# Nanobody mutations against a glycine cleavage system H protein

The target was the glycine cleavage system H protein from an Actinomycetota bacterium.

Target sequence: MIKYTETYEYIIVDGNVGTVGISGEASDKLGEIYLVELPEIGKSFAKGQEAAVIESVKSAADVYCPVGGNVIEINSALETKPELVSNSPLEDGWLFKIEIADTSELAELMDREEFKKHLNEES

Starting nanobody, numbered sequentially along the chain: QVQLQESGGGLVQPGGSLRLSCAASGRTSGIIATSWFRQAPGKEREFVAVASWRSGRTFYADSVQGRFTVSRDDAKNTVYLQMNSLKPEDTAVYYCAIIEYTGRGFSEEYWGQGTQVTVSS

Predicted complex (target, then binder):
Amino acid sequence: MIKYTETYEYIIVDGNVGTVGISGEASDKLGEIYLVELPEIGKSFAKGQEAAVIESVKSAADVYCPVGGNVIEINSALETKPELVSNSPLEDGWLFKIEIADTSELAELMDREEFKKHLNEES
Amino acid sequence: QVQLQESGGGLVQPGGSLRLSCAASGRTSGIIATSWFRQAPGKEREFVAVASWRSGRTFYADSVQGRFTVSRDDAKNTVYLQMNSLKPEDTAVYYCAIIEYTGRGFSEEYWGQGTQVTVSS
């Protein structure tokens, strides 16, 4: 299951584990990414709290945690290959994984069709 | 509102050097980084260099790595691009741009008017 935020993050859910990244639409708009600052493993975030930062040659963005959770894994490849976020946003370009604190918060997020509508209304 | 002004362009021989300046004025709080881009006739604008004030990182296009250096003067809100060992293929209009946090969504870019660099014998 995949869910999206109004700020263009995605979360891929398997059980109580969520894989967080930015959507392909967000990465396309950022341009060439040269830095990703990832959260510390073991840190907890609330829904909507700033968890990571992406810097690109023309843009910078906070990455907000889609739902509350505890960071259990980070994509350490991004320390040397931050371009994976734009080249493979949904696969090799994931940012971090959380153990989800309250799965009911997922109901507040958008599915793929709602997200597409959101993108059209924002453009 | 931020206003950007590039300066320091000109005509130089191959192997020569130029220093470009990008002066920012107006509301400069919230600026995270300053980038340099260039556009040669008939080509798309391409990235040259970026200096991040937030992270302290600099990043360069492969084509200029080792020849160009970006630096800043915080007191003057000015960023410099030192261009050494210039080649004819460096001929372009050079633009500076700022990167700022704009909250949610995508950052807005603010561009200067550009300064012409011509490398020719």

All structures were computed, and every effect on binding is a prediction drawn from them rather than a measurement.

Trial 1. With Y101L and F106Y in CDR3, predicted affinity rose. Leu101 gave up the tyrosine's hydrogen bond to target Asp62 but lay against target Ala60, Ala61 and Asp62. Tyr106 kept the contact with target Tyr8 and exchanged Ala26 and Lys29 for Leu30. Target Glu55 gained a contact with binder Ile32 but lost its bonds to binder Arg54 and Ser55. Better nonpolar packing may have outweighed the polar losses, though neither mutation could be credited alone. This variant became the parent.

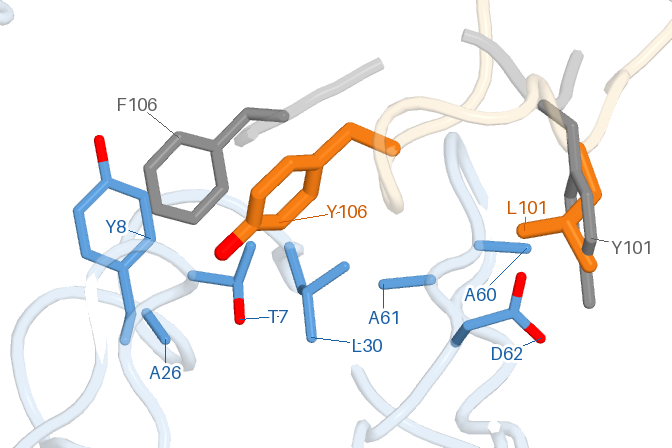
Y101L and F106Y near target Tyr8, Leu30 and Ala60 to Asp62, with old side chains in gray, new ones in orange and target residues in blue. The close-ups each come from a single predicted structure, whose polar contacts are dashed; the description keeps to bonds found in a majority of the models.

Trial 2. The CDR2 mutations S52Y and R54T sharply reduced predicted binding, leaving no reliable model of the complex. In the parent, Ser52 hydrogen-bonded to target Glu55, while Arg54 formed a salt bridge with target Glu37 and touched Val53. Tyrosine may have been too bulky for the serine's site, and threonine lacked arginine's reach and charge.

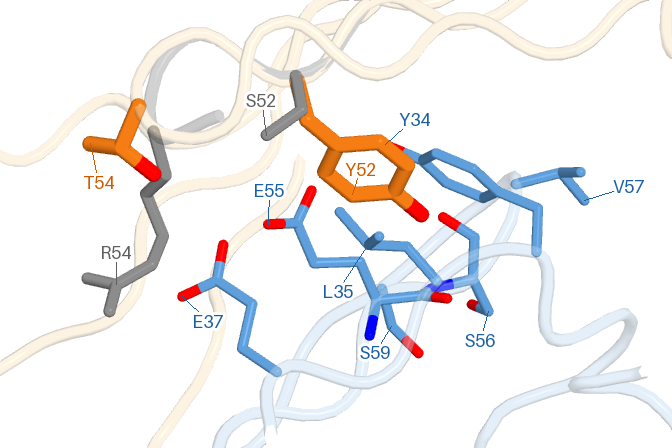
S52Y and R54T, laid onto the parent's pose, near target Tyr34, Glu37 and Glu55.

Trial 3. Combining R54S with I99P in CDR3 was predicted to destabilize the complex severely, and the binder could not be placed with confidence. Serine removed the charge that had paired with target Glu37. Proline replaced an isoleucine resting on target Lys58 and Ser59, and may also have distorted the base of CDR3.

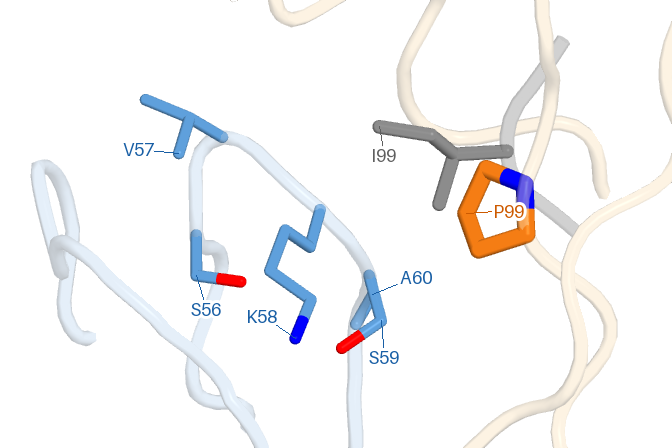
I99P beside the target segment from Ser56 to Ala60.

Trial 4. After S52N and the CDR3 mutation G105A, predicted affinity fell. The binder shifted, with Asn52 touching target Glu55 but lacking the serine's hydrogen bond. Gly105 had grazed target Ala60 to Asp62, whereas Ala105 grazed Tyr8. Binder Arg54 switched its salt bridge from target Glu37 to Asp62, and binder Ser55 and Arg104 picked up target Glu55 and Thr7, respectively. Added bulk at either mutated site may have forced the less favorable arrangement.

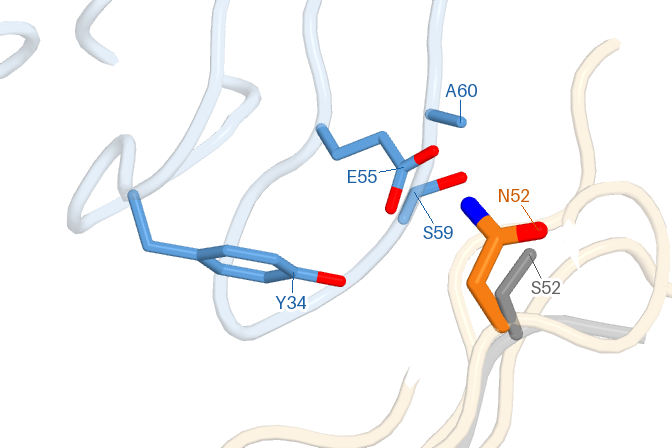
S52N near target Tyr34, Glu55, Ser59 and Ala60, with the parent laid onto the new pose.

Trial 5. S55D in CDR2, together with I99V, caused a large fall in predicted affinity. Ser55 had only skimmed target Leu35 and Glu37, and Asp55 settled against Leu35, bringing a negative charge near an already acidic patch. The shorter Val99 contacted target Ser59 and Ala60 instead of Lys58 and Ser59. Repulsion or looser packing could have contributed, but the contact changes alone hardly explained so large a loss.

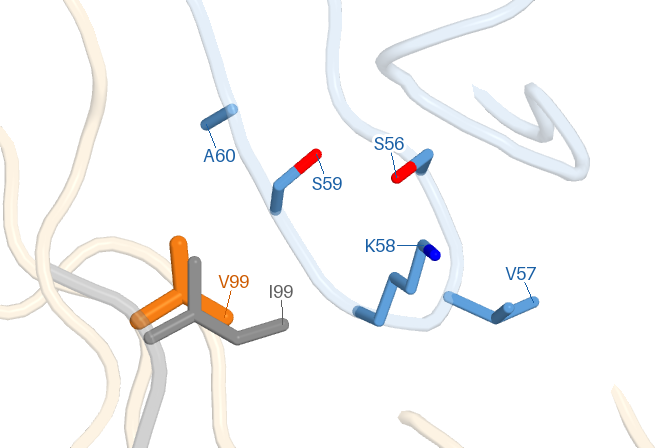
I99V beside target Lys58, Ser59 and Ala60.

Trial 6. Predicted binding was greatly reduced when S52N was paired with R54S. Asn52 kept a hydrogen bond to target Glu55, but Ser54 made no stable contact, abandoning the arginine's partners, target Glu37 and Val53. Binder Ile32, Phe59 and Leu101 also lost their respective contacts with target Glu55, Glu32 and Asp62. The missing salt bridge was a plausible cause, although asparagine had also featured in the earlier decline.

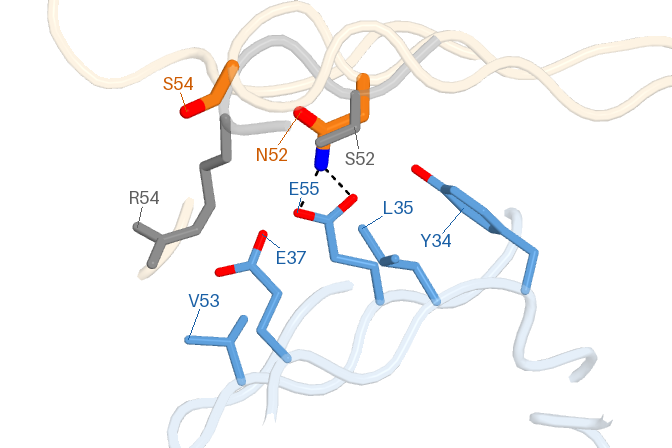
S52N and R54S near target Glu37, Val53 and Glu55.

Trial 7. F59H in CDR2 and Y106R left predicted binding essentially unchanged. His59 stayed on target Tyr34, lost the phenylalanine's contact with Val57 and hydrogen-bonded to Glu32. Arg106 left target Tyr8 and Leu30 for a salt bridge with Glu122, while binder Leu101 lost touch with target Asp62. New polar bonds apparently offset the lost packing, suggesting some tolerance at both positions. The parent was retained.

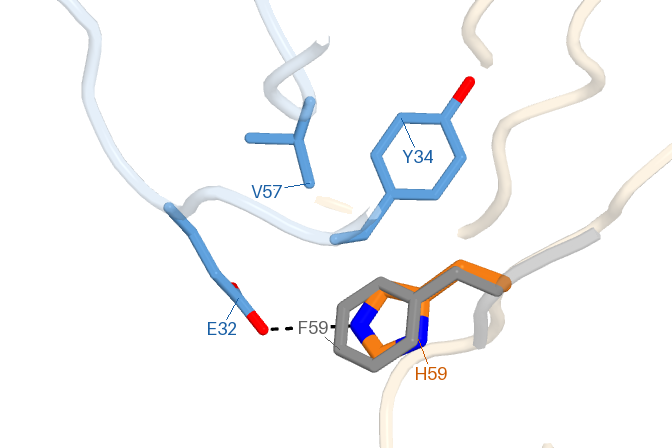
F59H near target Glu32, Tyr34 and Val57.

Trial 8. The CDR1 mutation S35Q, made with L101I, was predicted to destabilize the complex strongly. No dependable binding mode emerged. Ser35 had hydrogen-bonded to the backbone of target Val57, a close approach that the longer glutamine may not have allowed. Isoleucine branches nearer the backbone than leucine and may have fitted poorly on target Ala60 to Asp62.

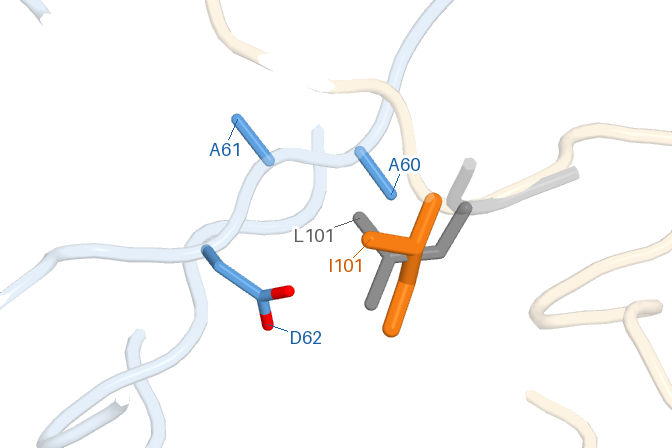
L101I beside target Ala60, Ala61 and Asp62.

Trial 9. Predicted affinity fell with R54Q and Y106T. Neutral Gln54 only brushed target Glu37 and Glu55, without the arginine's salt bridge. Thr106 lost the tyrosine's contacts with target Tyr8 and Leu30, merely grazing Ala60, and unlike arginine formed no new bond in exchange. Added contacts from binder Ser52 to target Tyr34 and from binder Glu109 to target Lys58 evidently did not compensate.

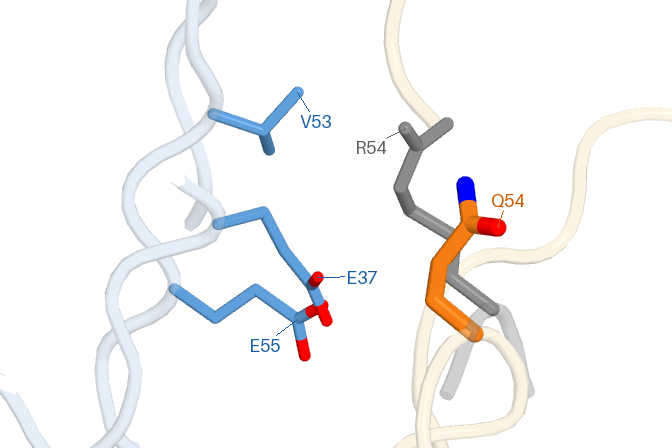
R54Q near target Glu37, Val53 and Glu55.

Trial 10. Two prolines, introduced by F59P and the CDR3 mutation T102P, improved predicted binding. Pro59 retained only Tyr34 among the phenylalanine's target partners. Thr102 had made no lasting contact, whereas Pro102 lightly touched target Ala60, Asp62 and Tyr64. Binder Arg54 and Ser55 regained their salt bridge and hydrogen bond to target Glu55, and binder Arg57 came against target Tyr34. The prolines may have held the loops in a more favorable shape, but their separate effects were unresolved. Both were carried forward in the new parent.

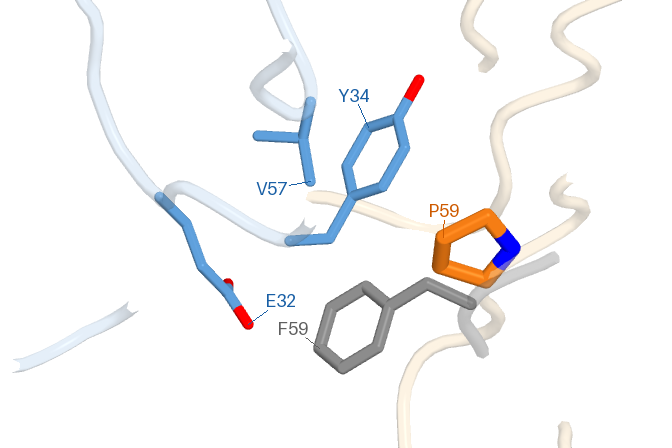
F59P near target Glu32, Tyr34 and Val57.

Trial 11. S55G and G105K lowered predicted affinity steeply, and the modeled binder found no convincing position. Glycine removed the hydroxyl that had bonded to target Glu55. Gly105 had sat close to target Thr7, Ala61 and Tyr64, where a lysine may have lacked room or disturbed the turn of CDR3.

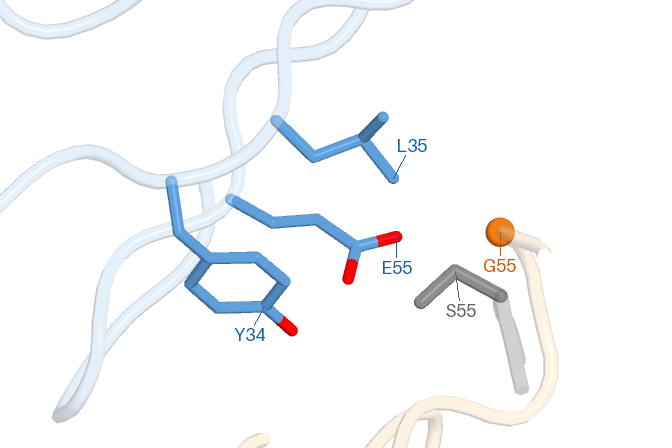
S55G near target Tyr34, Leu35 and Glu55.

Trial 12. With S35D and the CDR3 mutation E109Y, predicted binding was much reduced and the complex could not be modeled reliably. Aspartate put a charge where Ser35 had met the backbone of target Val57, and it normally cannot donate a hydrogen bond as serine does. Tyrosine removed the negative charge through which Glu109 had paired with target Lys58. Either change could have been responsible.

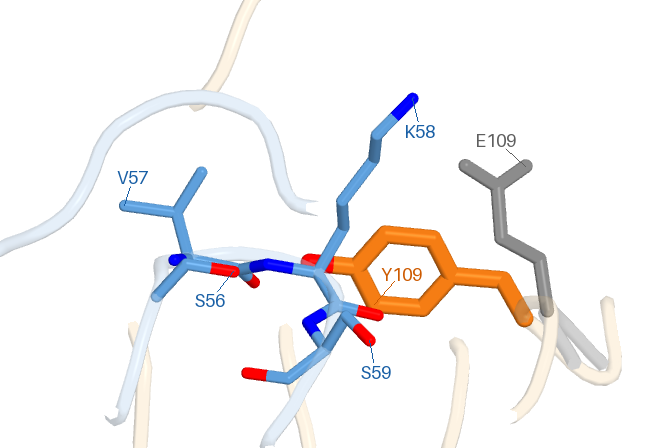
E109Y, laid onto the parent's pose, beside target Ser56 to Ser59.

Trial 13. The alanine mutations S35A and G105A were predicted to destabilize the complex severely, leaving its geometry uncertain. Ala35 added no bulk but lacked the hydroxyl that had bonded to target Val57, suggesting that small size alone might not suffice. Ala105, also present in the shifted complex of trial 4, may have contributed by restricting the loop near target Thr7.

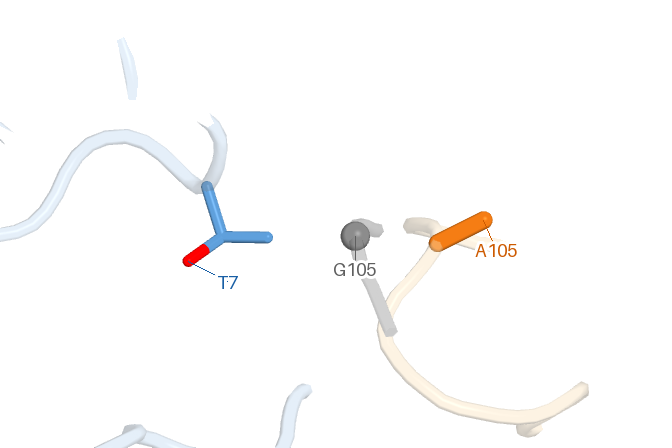
G105A, laid onto the parent's pose, near target Thr7.

Trial 14. Replacing both CDR2 arginines, through R54Y and R57I, brought a large drop in predicted affinity. Tyr54 still touched target Val53 but lost the salt bridges to Glu37 and Glu55. Ile57 kept the contact with target Tyr34 and added Leu35. Because packing survived, the loss of positive charge beside this acidic surface was the likelier explanation.

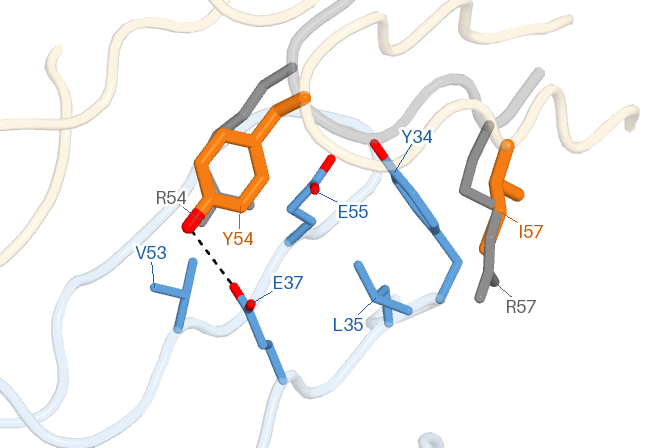
R54Y and R57I near target Tyr34, Leu35, Glu37, Val53 and Glu55.

Trial 15. S35K with R104G in CDR3 greatly reduced predicted binding, and no credible docking arrangement remained. Lysine was probably too long to reproduce the serine's hydrogen bond to target Val57, and it brought a positive charge toward target Lys58. Arg104 had lain against target Thr7 and Tyr64, with a backbone hydrogen bond to the latter. Glycine removed that side chain and may have loosened the loop.

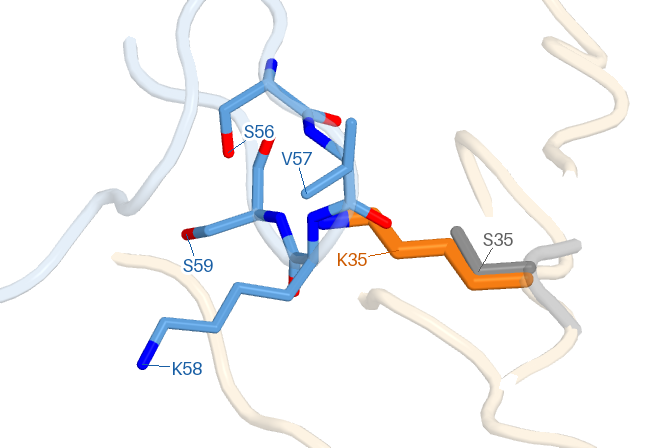
S35K, laid onto the parent's pose, beside target Ser56 to Ser59.

Trial 16. Predicted affinity fell sharply with R54G and R57S, and the binder's placement became unreliable. Glycine could offer neither the salt bridges to target Glu37 and Glu55 nor the contact with Val53. Serine was probably too short to cover target Tyr34. Like trial 14, this pointed to a need for positive charge in CDR2.

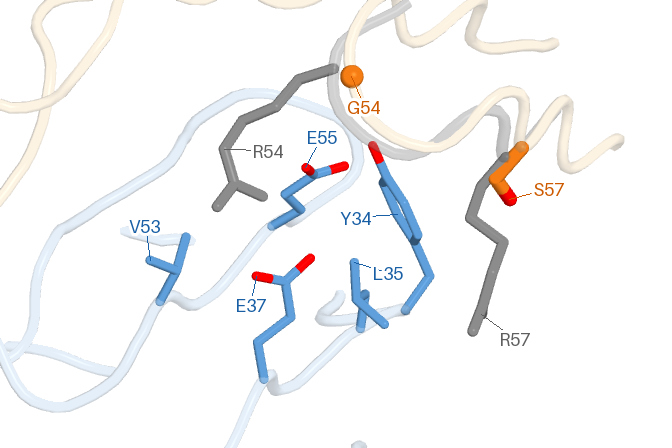
R54G and R57S, laid onto the parent's pose, near target Tyr34, Glu37, Val53 and Glu55.

Trial 17. The CDR3 mutations E100L and Y106F reduced predicted binding. Leu100, like the glutamate before it, only grazed target Ala60. Phe106 kept the tyrosine's contacts with target Tyr8, Ala26, Leu30 and Ala61 and added Lys29, while binder Ser107 gained a backbone hydrogen bond to target Ala60. These contacts did not account for the decline.

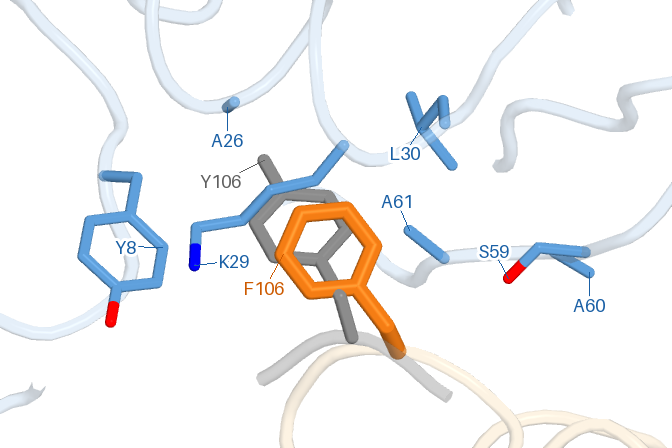
Y106F near target Tyr8, Ala26, Lys29, Leu30 and Ala61.

The best design was the parent from trial 10, carrying F59P, Y101L, T102P and F106Y. It was predicted to bind better than the starting nanobody, with moderate confidence in the modeled interface.

Final sequence: QVQLQESGGGLVQPGGSLRLSCAASGRTSGIIATSWFRQAPGKEREFVAVASWRSGRTPYADSVQGRFTVSRDDAKNTVYLQMNSLKPEDTAVYYCAIIELPGRGYSEEYWGQGTQVTVSS

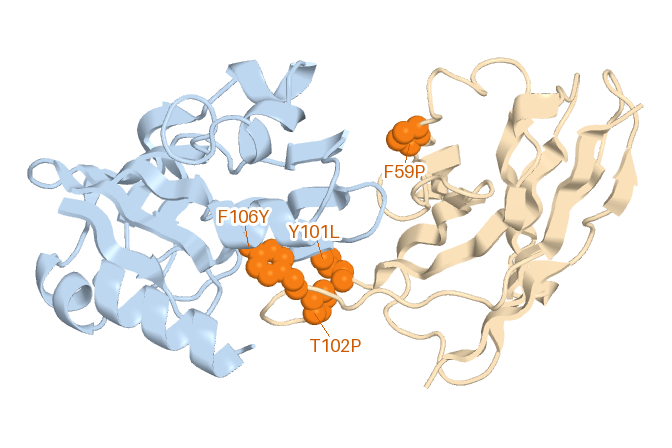
The final complex, with the target in pale blue, the binder in pale orange and side chains that differ from the start as orange spheres.

Because mutations were always paired, the preferences at single positions remain inferences. Against target Glu37 and Glu55, the predictions favor a long, positive Arg54 flanked by the small hydrogen-bond donors Ser52 and Ser55. Around target Val57, they favor binder Ser35 for its bond to the target backbone, with Phe37, Phe47 and Val50 supplying hydrophobic cover. Every variant that replaced Arg54 or Ser35 had lower predicted affinity. Target Tyr34 was covered by binder Val50, Arg57 and Pro59, and position 59 did not need an aromatic ring.

In CDR3, the predictions favor nonpolar Ile99 and Leu101 along target Lys58 to Asp62, an acidic Glu109 opposite target Lys58, and Pro102 in the loop. They also favor keeping Arg104 against target Thr7 and Tyr64, and glycine at binder position 105. Position 106 suited a large side chain, either tyrosine on target Tyr8 and Leu30 or, alongside His59, arginine reaching target Glu122. The predictions argue against enlarging binder positions 35, 52 or 105, removing CDR2's positive charges, or adding an acidic residue beside the target's glutamates.